The hard part of this site is that it is greasy and charged at once. The target, a helix-turn-helix domain-containing protein, offers a small patch of leucine, isoleucine and valine side chains, but lysines and arginines crowd its rim and polar backbone is exposed beside it. A binder has to cover the grease without burying its own polar groups unpaired, and it has to give those positive charges something to pair with. Domains of this family commonly bind DNA.

Target: MTNQTKPANPIDLLLDPTRLVVSVSQASEILGIAKSTAHNAYKETGTLMEGVPVLKIGKRRVISTMKLRAALGIEEPAR

Starting binder, an 80-residue minibinder: RLKAKELKEFVEEYAPDFEKNPQQARELFLEAARQNPELAEVFEVLAESLEDASPALVAAAIELMLEILEEMLEEEEEES

Computed backbone of the complex, before any changes:
């Protein structure tokens, strides 16, 4: 069934074909940048990086895994 | 126009049909975006993720939509 358990390796979140979003903190871990750097980029532009908007869901701020994969040049997982 | 409660109930009832038809699921997310402008970017991005999606991916997206709608309903109650 779906794997809802949080993996230890941040990149595995991008390899999960059923994972649609990650938090900004998780995205910062995937990118290897400080969380403050990610939040500052978001505050200035509304994006984490070029082509990767930060989505607001109520109080949560999340990143589309599809957009993050595209920005990093990572192939979509098998569908 | 569907309110969040009505949309949530509709999606819960027909989730198996959407899981079998990813094109129809994509259209559901786009309609949800039109009905909920403050969430439009979220639902539109999720709709993009459903192109050629497996039933498992559609199921994950539907569960996320339900979580979003539930959070929206909870916030409305707190603001009243």
């Amino acid at each position: 069934m779906t794997n809802q358990t949080k993996p230890a390796n941040p990149i595995d979140l991008l390899l999960d074909p059923t994972r649609l979003v990650v938090s900004v903190s998780q995205a910062s871990e995937i990118l290897g940048i400080a969380k403050s750097t990610a939040h500052n980029a978001y505050k200035e532009t509304g994006t984490l990086m070029e082509g990767v908007p930060v989505l607001k869901i109520g109080k949560r701020r999340v990143i589309s895994t599809m957009k993050l994969r595209a920005a990093l040049g990572i192939e979509e997982p098998a569908r | 126009r569907l309110k969040a409660k009505e949309l949530k109930e509709f999606v819960e009832e027909y989730a198996p049909d959407f899981e079998k038809n990813p094109q129809q699921a994509r259209e559901l997310f786009l309609e949800a975006a039109r009905q909920n402008p403050e969430l439009a970017e979220v639902f539109e991005v999720l709709a993009e993720s459903l192109e050629d999606a497996s039933p498992a991916l559609v199921a994950a997206a539907i569960e996320l939509m339900l979580e979003i709608l539930e959070e929206m309903l909870e916030e409305e109650e707190e603001e009243s």

Everything below was computed, not measured: the complexes are predicted structures, and each design was judged by how good its modelled interface looked.

In the starting model, two binder helices do the work. On helix 3, Glu41, Val42 and Val45 cover the target's Leu55 and Ile57, Leu46 reaches the target's Leu20, and Glu48 pairs with the target's Lys67. On helix 4, Leu57, Ala60, Leu64 and Ile68 run along the target from Thr18 to Ile57, and Glu71 pairs with the target's Arg60. This was the first template, and each step was compared with the template of the moment.

Step 1 was p.Ala61Val + p.Glu71Phe, both on helix 4. The pair was computed to be unfavorable. Ala61 had only grazed the target's Leu20, and Val61 settled firmly against it. Glu71, however, had formed a salt bridge with the target's Arg60, and Phe71 found no steady partner. Leu46 also lost Leu20. A likely reason is that an aromatic ring could not replace a negative charge facing an arginine. The template stayed as it was.

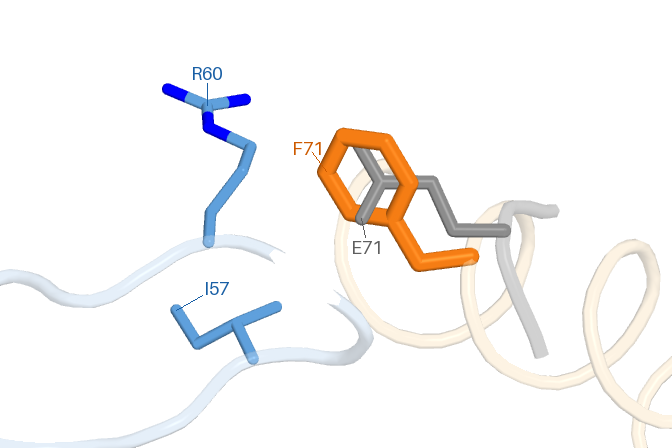
Close-up of p.Glu71Phe, with the old side chain in gray, the new one in orange and the target's Ile57 and Arg60 in blue. Dashes in these pictures mark polar contacts in a single prediction; some don't hold up in repeat predictions, and the text doesn't count them.

Step 2 was p.Glu41Trp + p.Leu64Tyr, and it was predicted to destabilize the complex by a wide margin. In the template, Glu41 on helix 3 lay along the target's Leu55, while Leu64 on helix 4 sat against Leu20 and Val21. The variant gave no placement that could be trusted, so its new contacts can't be read. Two bulky aromatics may simply have been too large for the space available. The template was kept.

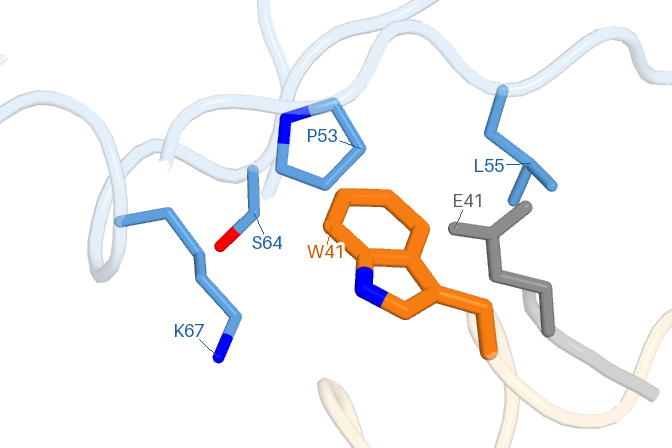
Close-up of p.Glu41Trp near the target's Pro53, Leu55, Ser64 and Lys67.

Step 3, p.Val45Leu + p.Ala61Tyr, was computed to be strongly unfavorable. Val45 sits mid-helix 3, touching the target's Leu55 and the Lys67 side chain; Ala61 faces Leu20 from helix 4. Once again the model could not settle on a reliable arrangement. Both replacements add bulk, which is the probable problem, though nothing here separates one from the other. The template did not change.

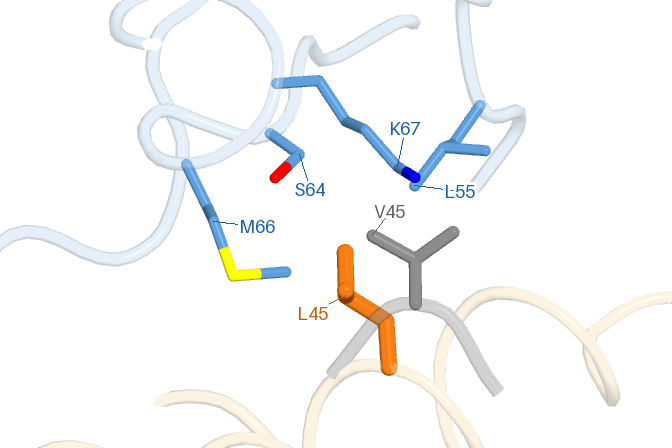
Close-up of p.Val45Leu near the target's Leu55, Ser64, Met66 and Lys67.

Step 4 paired p.Leu39Ile, in the loop before helix 3, with p.Glu75Lys, near the end of helix 4. It was predicted to leave the complex about as stable as before. Leu39 had only brushed the target's Lys56, and Glu75 only Gly58 and Lys59; neither new side chain made a steady contact. Glu71 did give up its salt bridge with Arg60, while Leu64 gained Ile57. The flat result suggests that these two edge positions carried little weight. The template was retained.

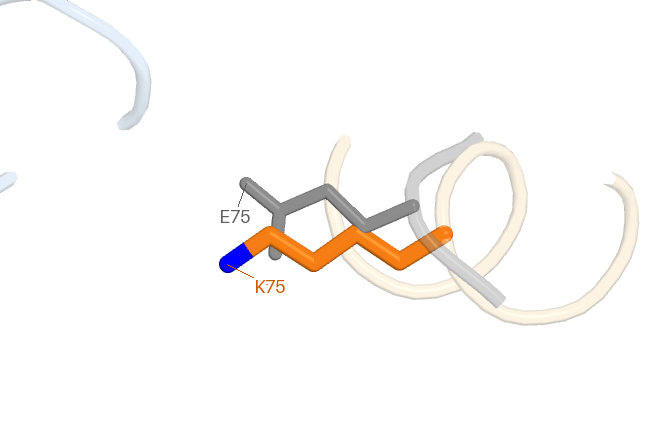
Close-up of p.Glu75Lys, with the old binder laid onto the new pose and no target residue close enough to be drawn.

Step 5 put two arginines on helix 4, p.Leu57Arg + p.Ala61Arg, and was predicted to destabilize the complex severely. Leu57 had covered the target's Thr18 and Leu20, with Ala61 grazing Leu20 one turn along. No dependable pose came out. Long, charged side chains probably suit a greasy leucine poorly, and this target already has plenty of positive charge nearby. The template carried on unchanged.

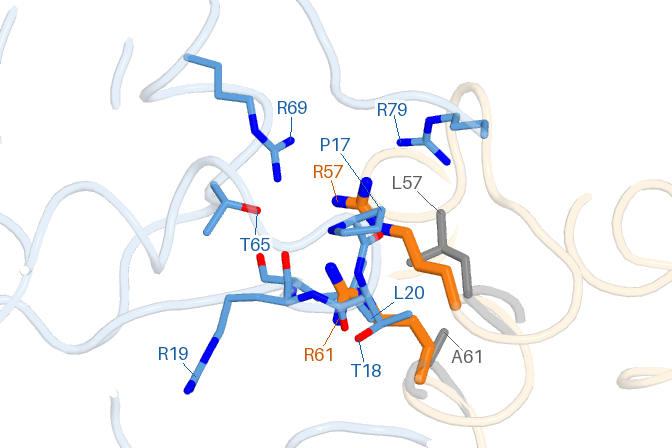
Close-up of p.Leu57Arg + p.Ala61Arg, with the variant laid onto the earlier design's pose, near the target's Pro17, Thr18, Leu20 and Arg79.

Step 6 was p.Glu41Trp + p.Glu48Met + p.Glu75Gln, computed to be far less favorable than the template. This time the pose was readable. Trp41 covered both Pro53 and Leu55 of the target, more than Glu41 had. Met48 still touched Met66, but the salt bridge between Glu48 and the target's Lys67 was gone, and Gln75 touched nothing steadily. Losing that charge pair probably cost more than the extra greasy contact returned. The template held.

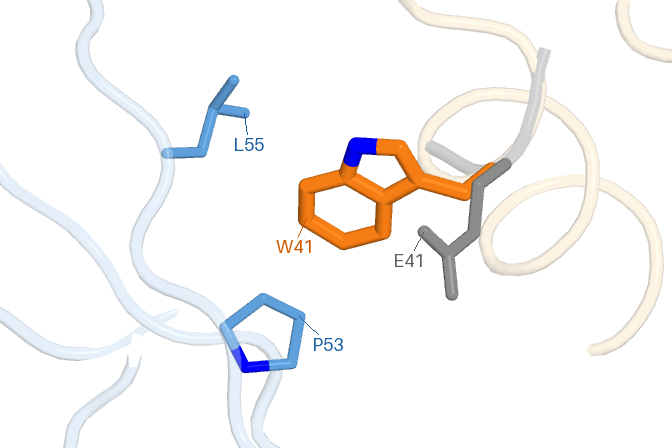
Close-up of p.Glu41Trp, with the old binder laid onto the new pose, near the target's Pro53 and Leu55.

Step 7, p.Glu41Val + p.Ala53Gln + p.Leu57Tyr, was computed to be unfavorable. Val41 only skimmed the target's Leu55, where Glu41 had rested on it. Gln53, in the loop between the helices, grazed Arg79 just as Ala53 had. Tyr57 kept Leu20 but swapped Thr18 for Pro17, and Leu46 lost its hold on Leu20. The bulk of the tyrosine may have disturbed the packing around Leu20. The template remained.

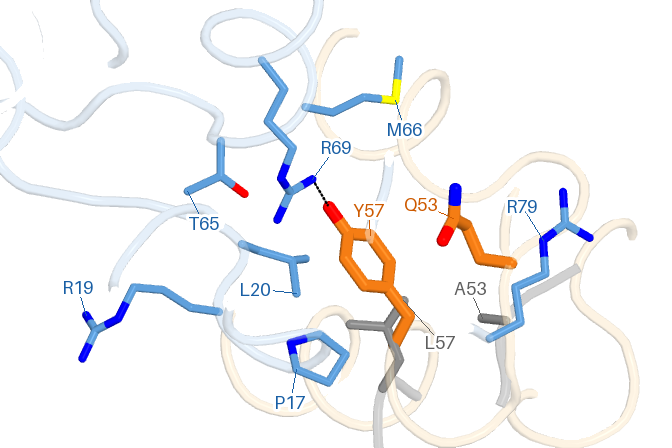
Close-up of p.Leu57Tyr + p.Ala53Gln near the target's Pro17, Leu20, Met66 and Arg79.

Step 8, p.Ser54Asp + p.Ala56Asn, was predicted to neither stabilize nor destabilize the complex noticeably. Ser54, in the loop, had just touched the target's Arg79; Asp54 lay more fully against it. Asn56, at the start of helix 4, grazed Thr18 exactly as Ala56 had. An acid beside an arginine is sensible chemistry, but this spot is probably too peripheral for it to count much. The template was left alone.

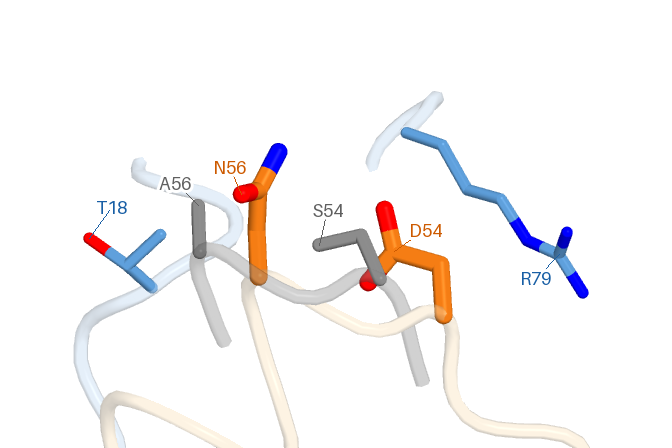
Close-up of p.Ala56Asn + p.Ser54Asp near the target's Thr18 and Arg79.

Step 9 was p.Val45Ala + p.Leu46Met + p.Ala61Phe, and it was computed to be strongly unfavorable. Val45 had covered Leu55 and Lys67 on the target, Leu46 had covered Leu20, and Ala61 had grazed that same leucine. No trustworthy pose resulted. Shrinking one side chain while enlarging another nearby plausibly upset the fit, but the three effects can't be untangled. The template stood.

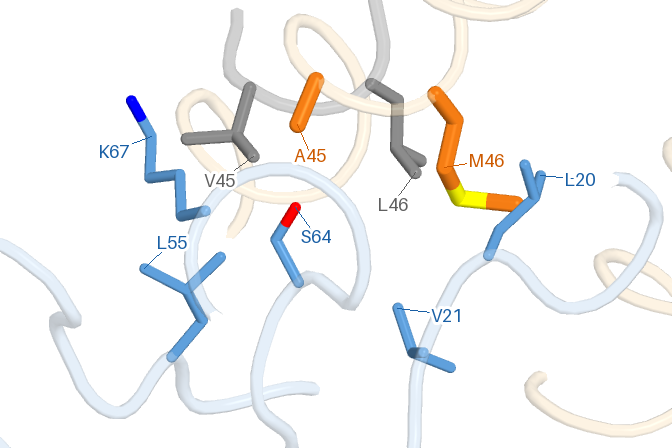
Close-up of p.Val45Ala + p.Leu46Met near the target's Leu20, Val21, Leu55 and Lys67.

Step 10 brought in p.Glu48Lys + p.Ala56Met + p.Ala61Lys and was predicted to destabilize the complex heavily. Glu48 had touched the target's Met66 and paired with Lys67. The model found no reliable pose for the variant. A lysine at position 48 would put like charges together, which likely contributed, although Met56 and Lys61 arrived at the same time. The template was not replaced.

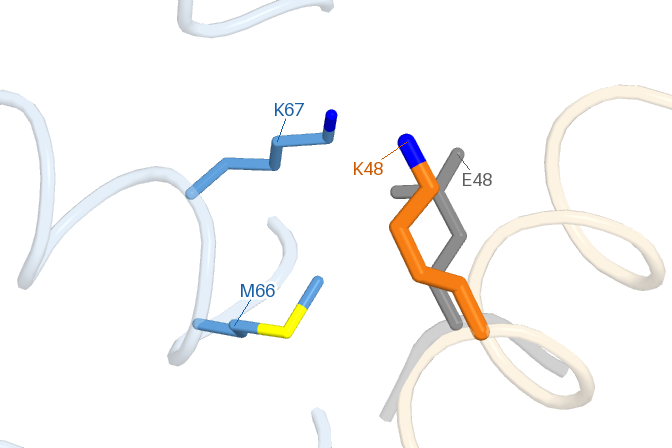
Close-up of p.Glu48Lys, with the variant laid onto the earlier design's pose, near the target's Met66 and Lys67.

Step 11, p.Ser49Gln + p.Ala60Asn, was predicted to stabilize the complex, and it became the new template. Ser49, near the end of helix 3, had only grazed Leu20, Ser64 and Met66. The Gln49 side chain hydrogen-bonded to the backbone of the target's Leu20 and to Ser64 and Thr65, while also lying against Leu20 and Met66. On helix 4, Ala60 had rested on Thr18; the Asn60 side chain hydrogen-bonded to that residue's backbone. The gain probably came from giving exposed polar groups partners, though the two replacements weren't tested apart.

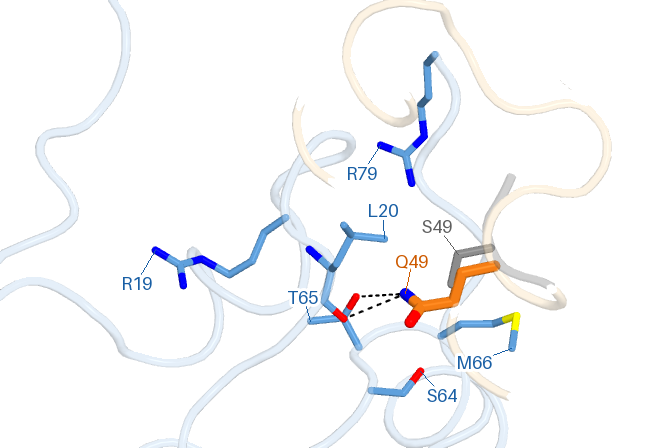
Close-up of p.Ser49Gln near the target's Leu20, Ser64, Thr65 and Met66.

Step 12, p.Leu46Tyr + p.Leu64Phe, was computed to be unfavorable against this new template. Locally the contacts looked fine: Tyr46 kept Leu20 and added Val21, and Phe64 held Val21 and Ile57 as Leu64 had. But the whole binder shifted. Val45 lost both Leu55 and Lys67, and Glu48 lost Met66. The larger rings probably pushed the helices out of their earlier fit. The step 11 design remained the template.

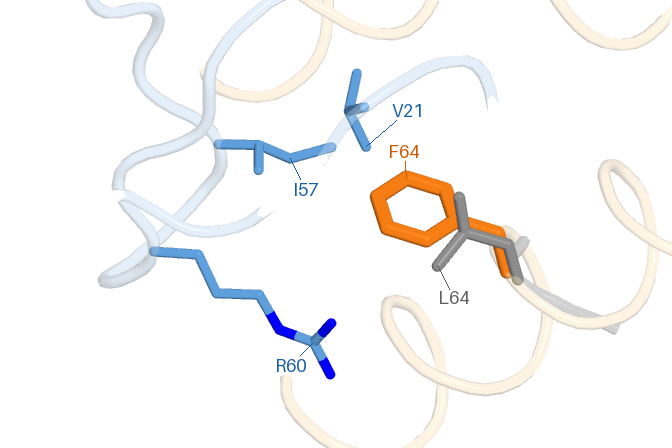
Close-up of p.Leu64Phe, with the old binder laid onto the new pose, near the target's Val21, Ile57 and Arg60.

Step 13, p.Leu39Gln + p.Glu41Gln + p.Leu57Thr, was computed to be favorable, and the template moved to this design. Gln39 made no steady contact, where Leu39 had barely met Lys56. Gln41 still lay on the target's Leu55, and Thr57 still covered Thr18 and Leu20 despite being smaller and more polar than leucine. Further along helix 4, Glu67 gained Ile57, and Glu71 exchanged its Arg60 salt bridge for contacts with Gly58 and Lys59. The contacts don't show which replacement mattered; perhaps polar side chains simply suit these partly exposed positions.

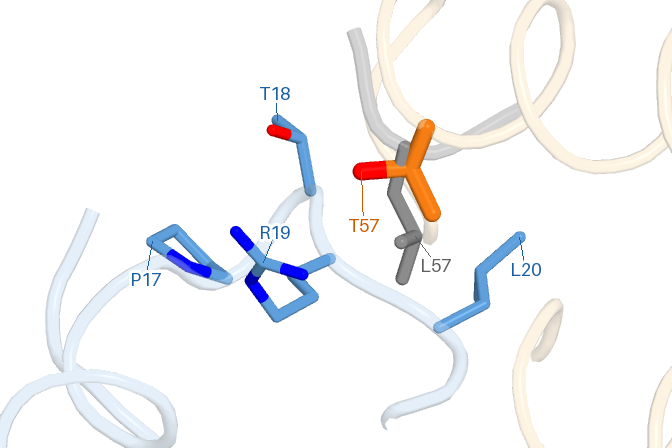
Close-up of p.Leu57Thr near the target's Pro17, Thr18, Arg19 and Leu20.

Step 14, p.Gln24Lys + p.Val42Leu + p.Val45Ile, was predicted to destabilize the complex. Residue 24, on helix 2, touched nothing before or after. Leu42 kept the target's Leu55 but lost Ile57, and Ile45 held both Leu55 and Lys67. Glu71 also lost its salt bridge with Lys59. The longer side chains on helix 3 may have fitted the strands less snugly than the valines. The template was unchanged.

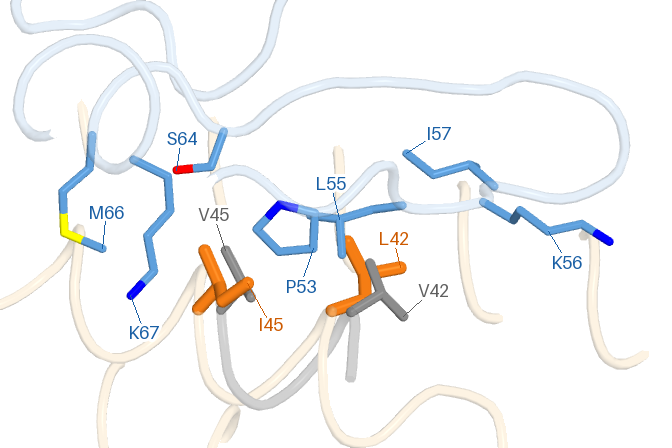
Close-up of p.Val45Ile + p.Val42Leu near the target's Leu55, Ile57, Met66 and Lys67.

Step 15 was p.Val45Leu + p.Asp52Trp + p.Ile68Lys, and it was computed to be far less favorable. Leu45 kept both of valine's contacts. Residue 52, in the loop, lost the hydrogen bond its backbone had made to the target's Arg79. Lys68 still touched Ile57, and its side chain hydrogen-bonded to the backbone of Lys56. Gln49 lost Ser64, and Glu71 traded Lys59 for Lys56. Adding a positive charge among the target's lysines was likely a burden, but the contacts alone don't account for so large a drop. The template stayed.

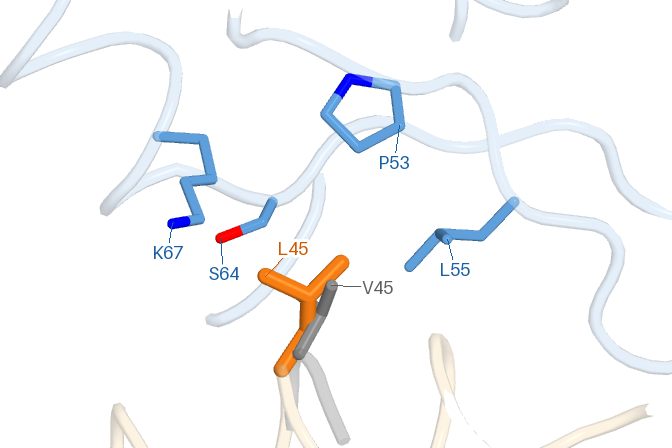
Close-up of p.Val45Leu near the target's Pro53, Leu55, Ser64 and Lys67.

Step 16, p.Val45Ser + p.Asp52Trp + p.Glu67Ile, was predicted to destabilize the complex. Ser45 kept Leu55 but dropped Lys67, and Trp52 again lacked the backbone hydrogen bond to Arg79. Glu67 had touched Ile57 and paired with the target's Arg60; Ile67 kept only the first of these. Losing a charge pair with an arginine is a plausible cost. The template survived.

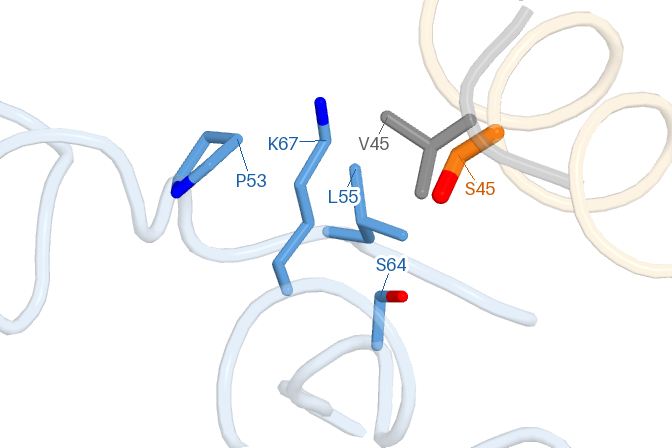
Close-up of p.Val45Ser near the target's Pro53, Leu55, Ser64 and Lys67.

Step 17, p.Thr57Val + p.Asn60Leu, was computed to be unfavorable. Val57 held Thr18 but lost Leu20. Leu60 rested on Thr18 without the hydrogen bond that Asn60 had made to its backbone, and Gln49 lost its bond to Thr65. Greasy side chains probably could not make up for the missing polar partners. The template was kept.

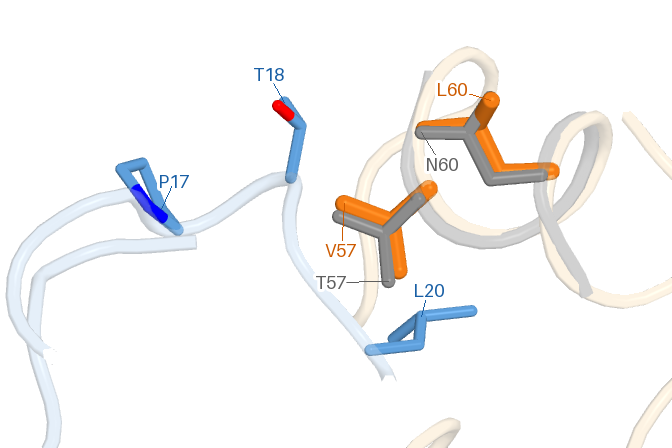
Close-up of p.Thr57Val + p.Asn60Leu near the target's Pro17, Thr18 and Leu20.

The best design overall was therefore the one from step 13, which carries p.Leu39Gln + p.Glu41Gln + p.Ser49Gln + p.Leu57Thr + p.Ala60Asn. It was predicted to form a far more stable complex than the starting binder, with a confident modelled interface; whether it binds in reality is unknown.

Final binder: RLKAKELKEFVEEYAPDFEKNPQQARELFLEAARQNPEQAQVFEVLAEQLEDASPATVANAIELMLEILEEMLEEEEEES

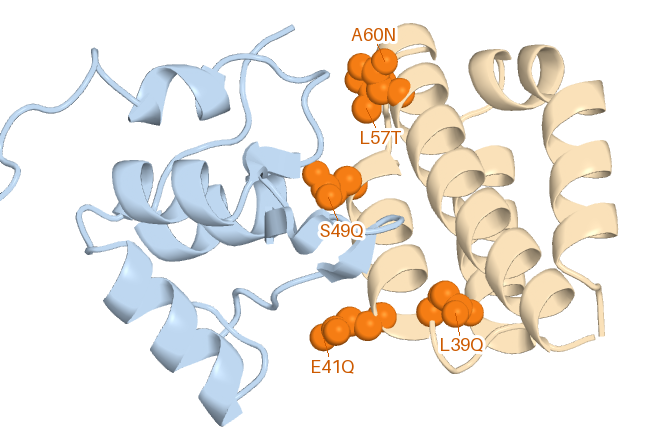
The whole final complex, with the target in pale blue, the binder in pale orange and the side chains that differ from the start shown as orange spheres.

So what does this target want? The predictions favor a compact greasy core: valines at 42 and 45 over the target's Leu55 and Ile57, leucine at 64 and isoleucine at 68. Every replacement tried at those four positions came in a losing combination, whether larger, smaller or charged. Leucine at 46 and alanine at 61 follow the same pattern, so bulk near the target's Leu20 looks risky.

Around that core, the predictions favor polar side chains that can reach the target's backbone and hydroxyl groups: glutamine at 49 and asparagine at 60, with threonine at 57 and glutamine at 41 tolerated or better. Acids belong opposite the basic rim, with Glu48 facing Lys67, Glu67 facing Arg60 and Glu71 facing Lys59. Avoid trading them for greasy or positive residues, and be wary of tryptophan at 41 or 52. Positions 39, 54, 56 and 75 seem forgiving of modest changes. All of this carries one caveat: replacements were always tested in groups, so each position's share is an inference, and single replacements would be the natural way to check it.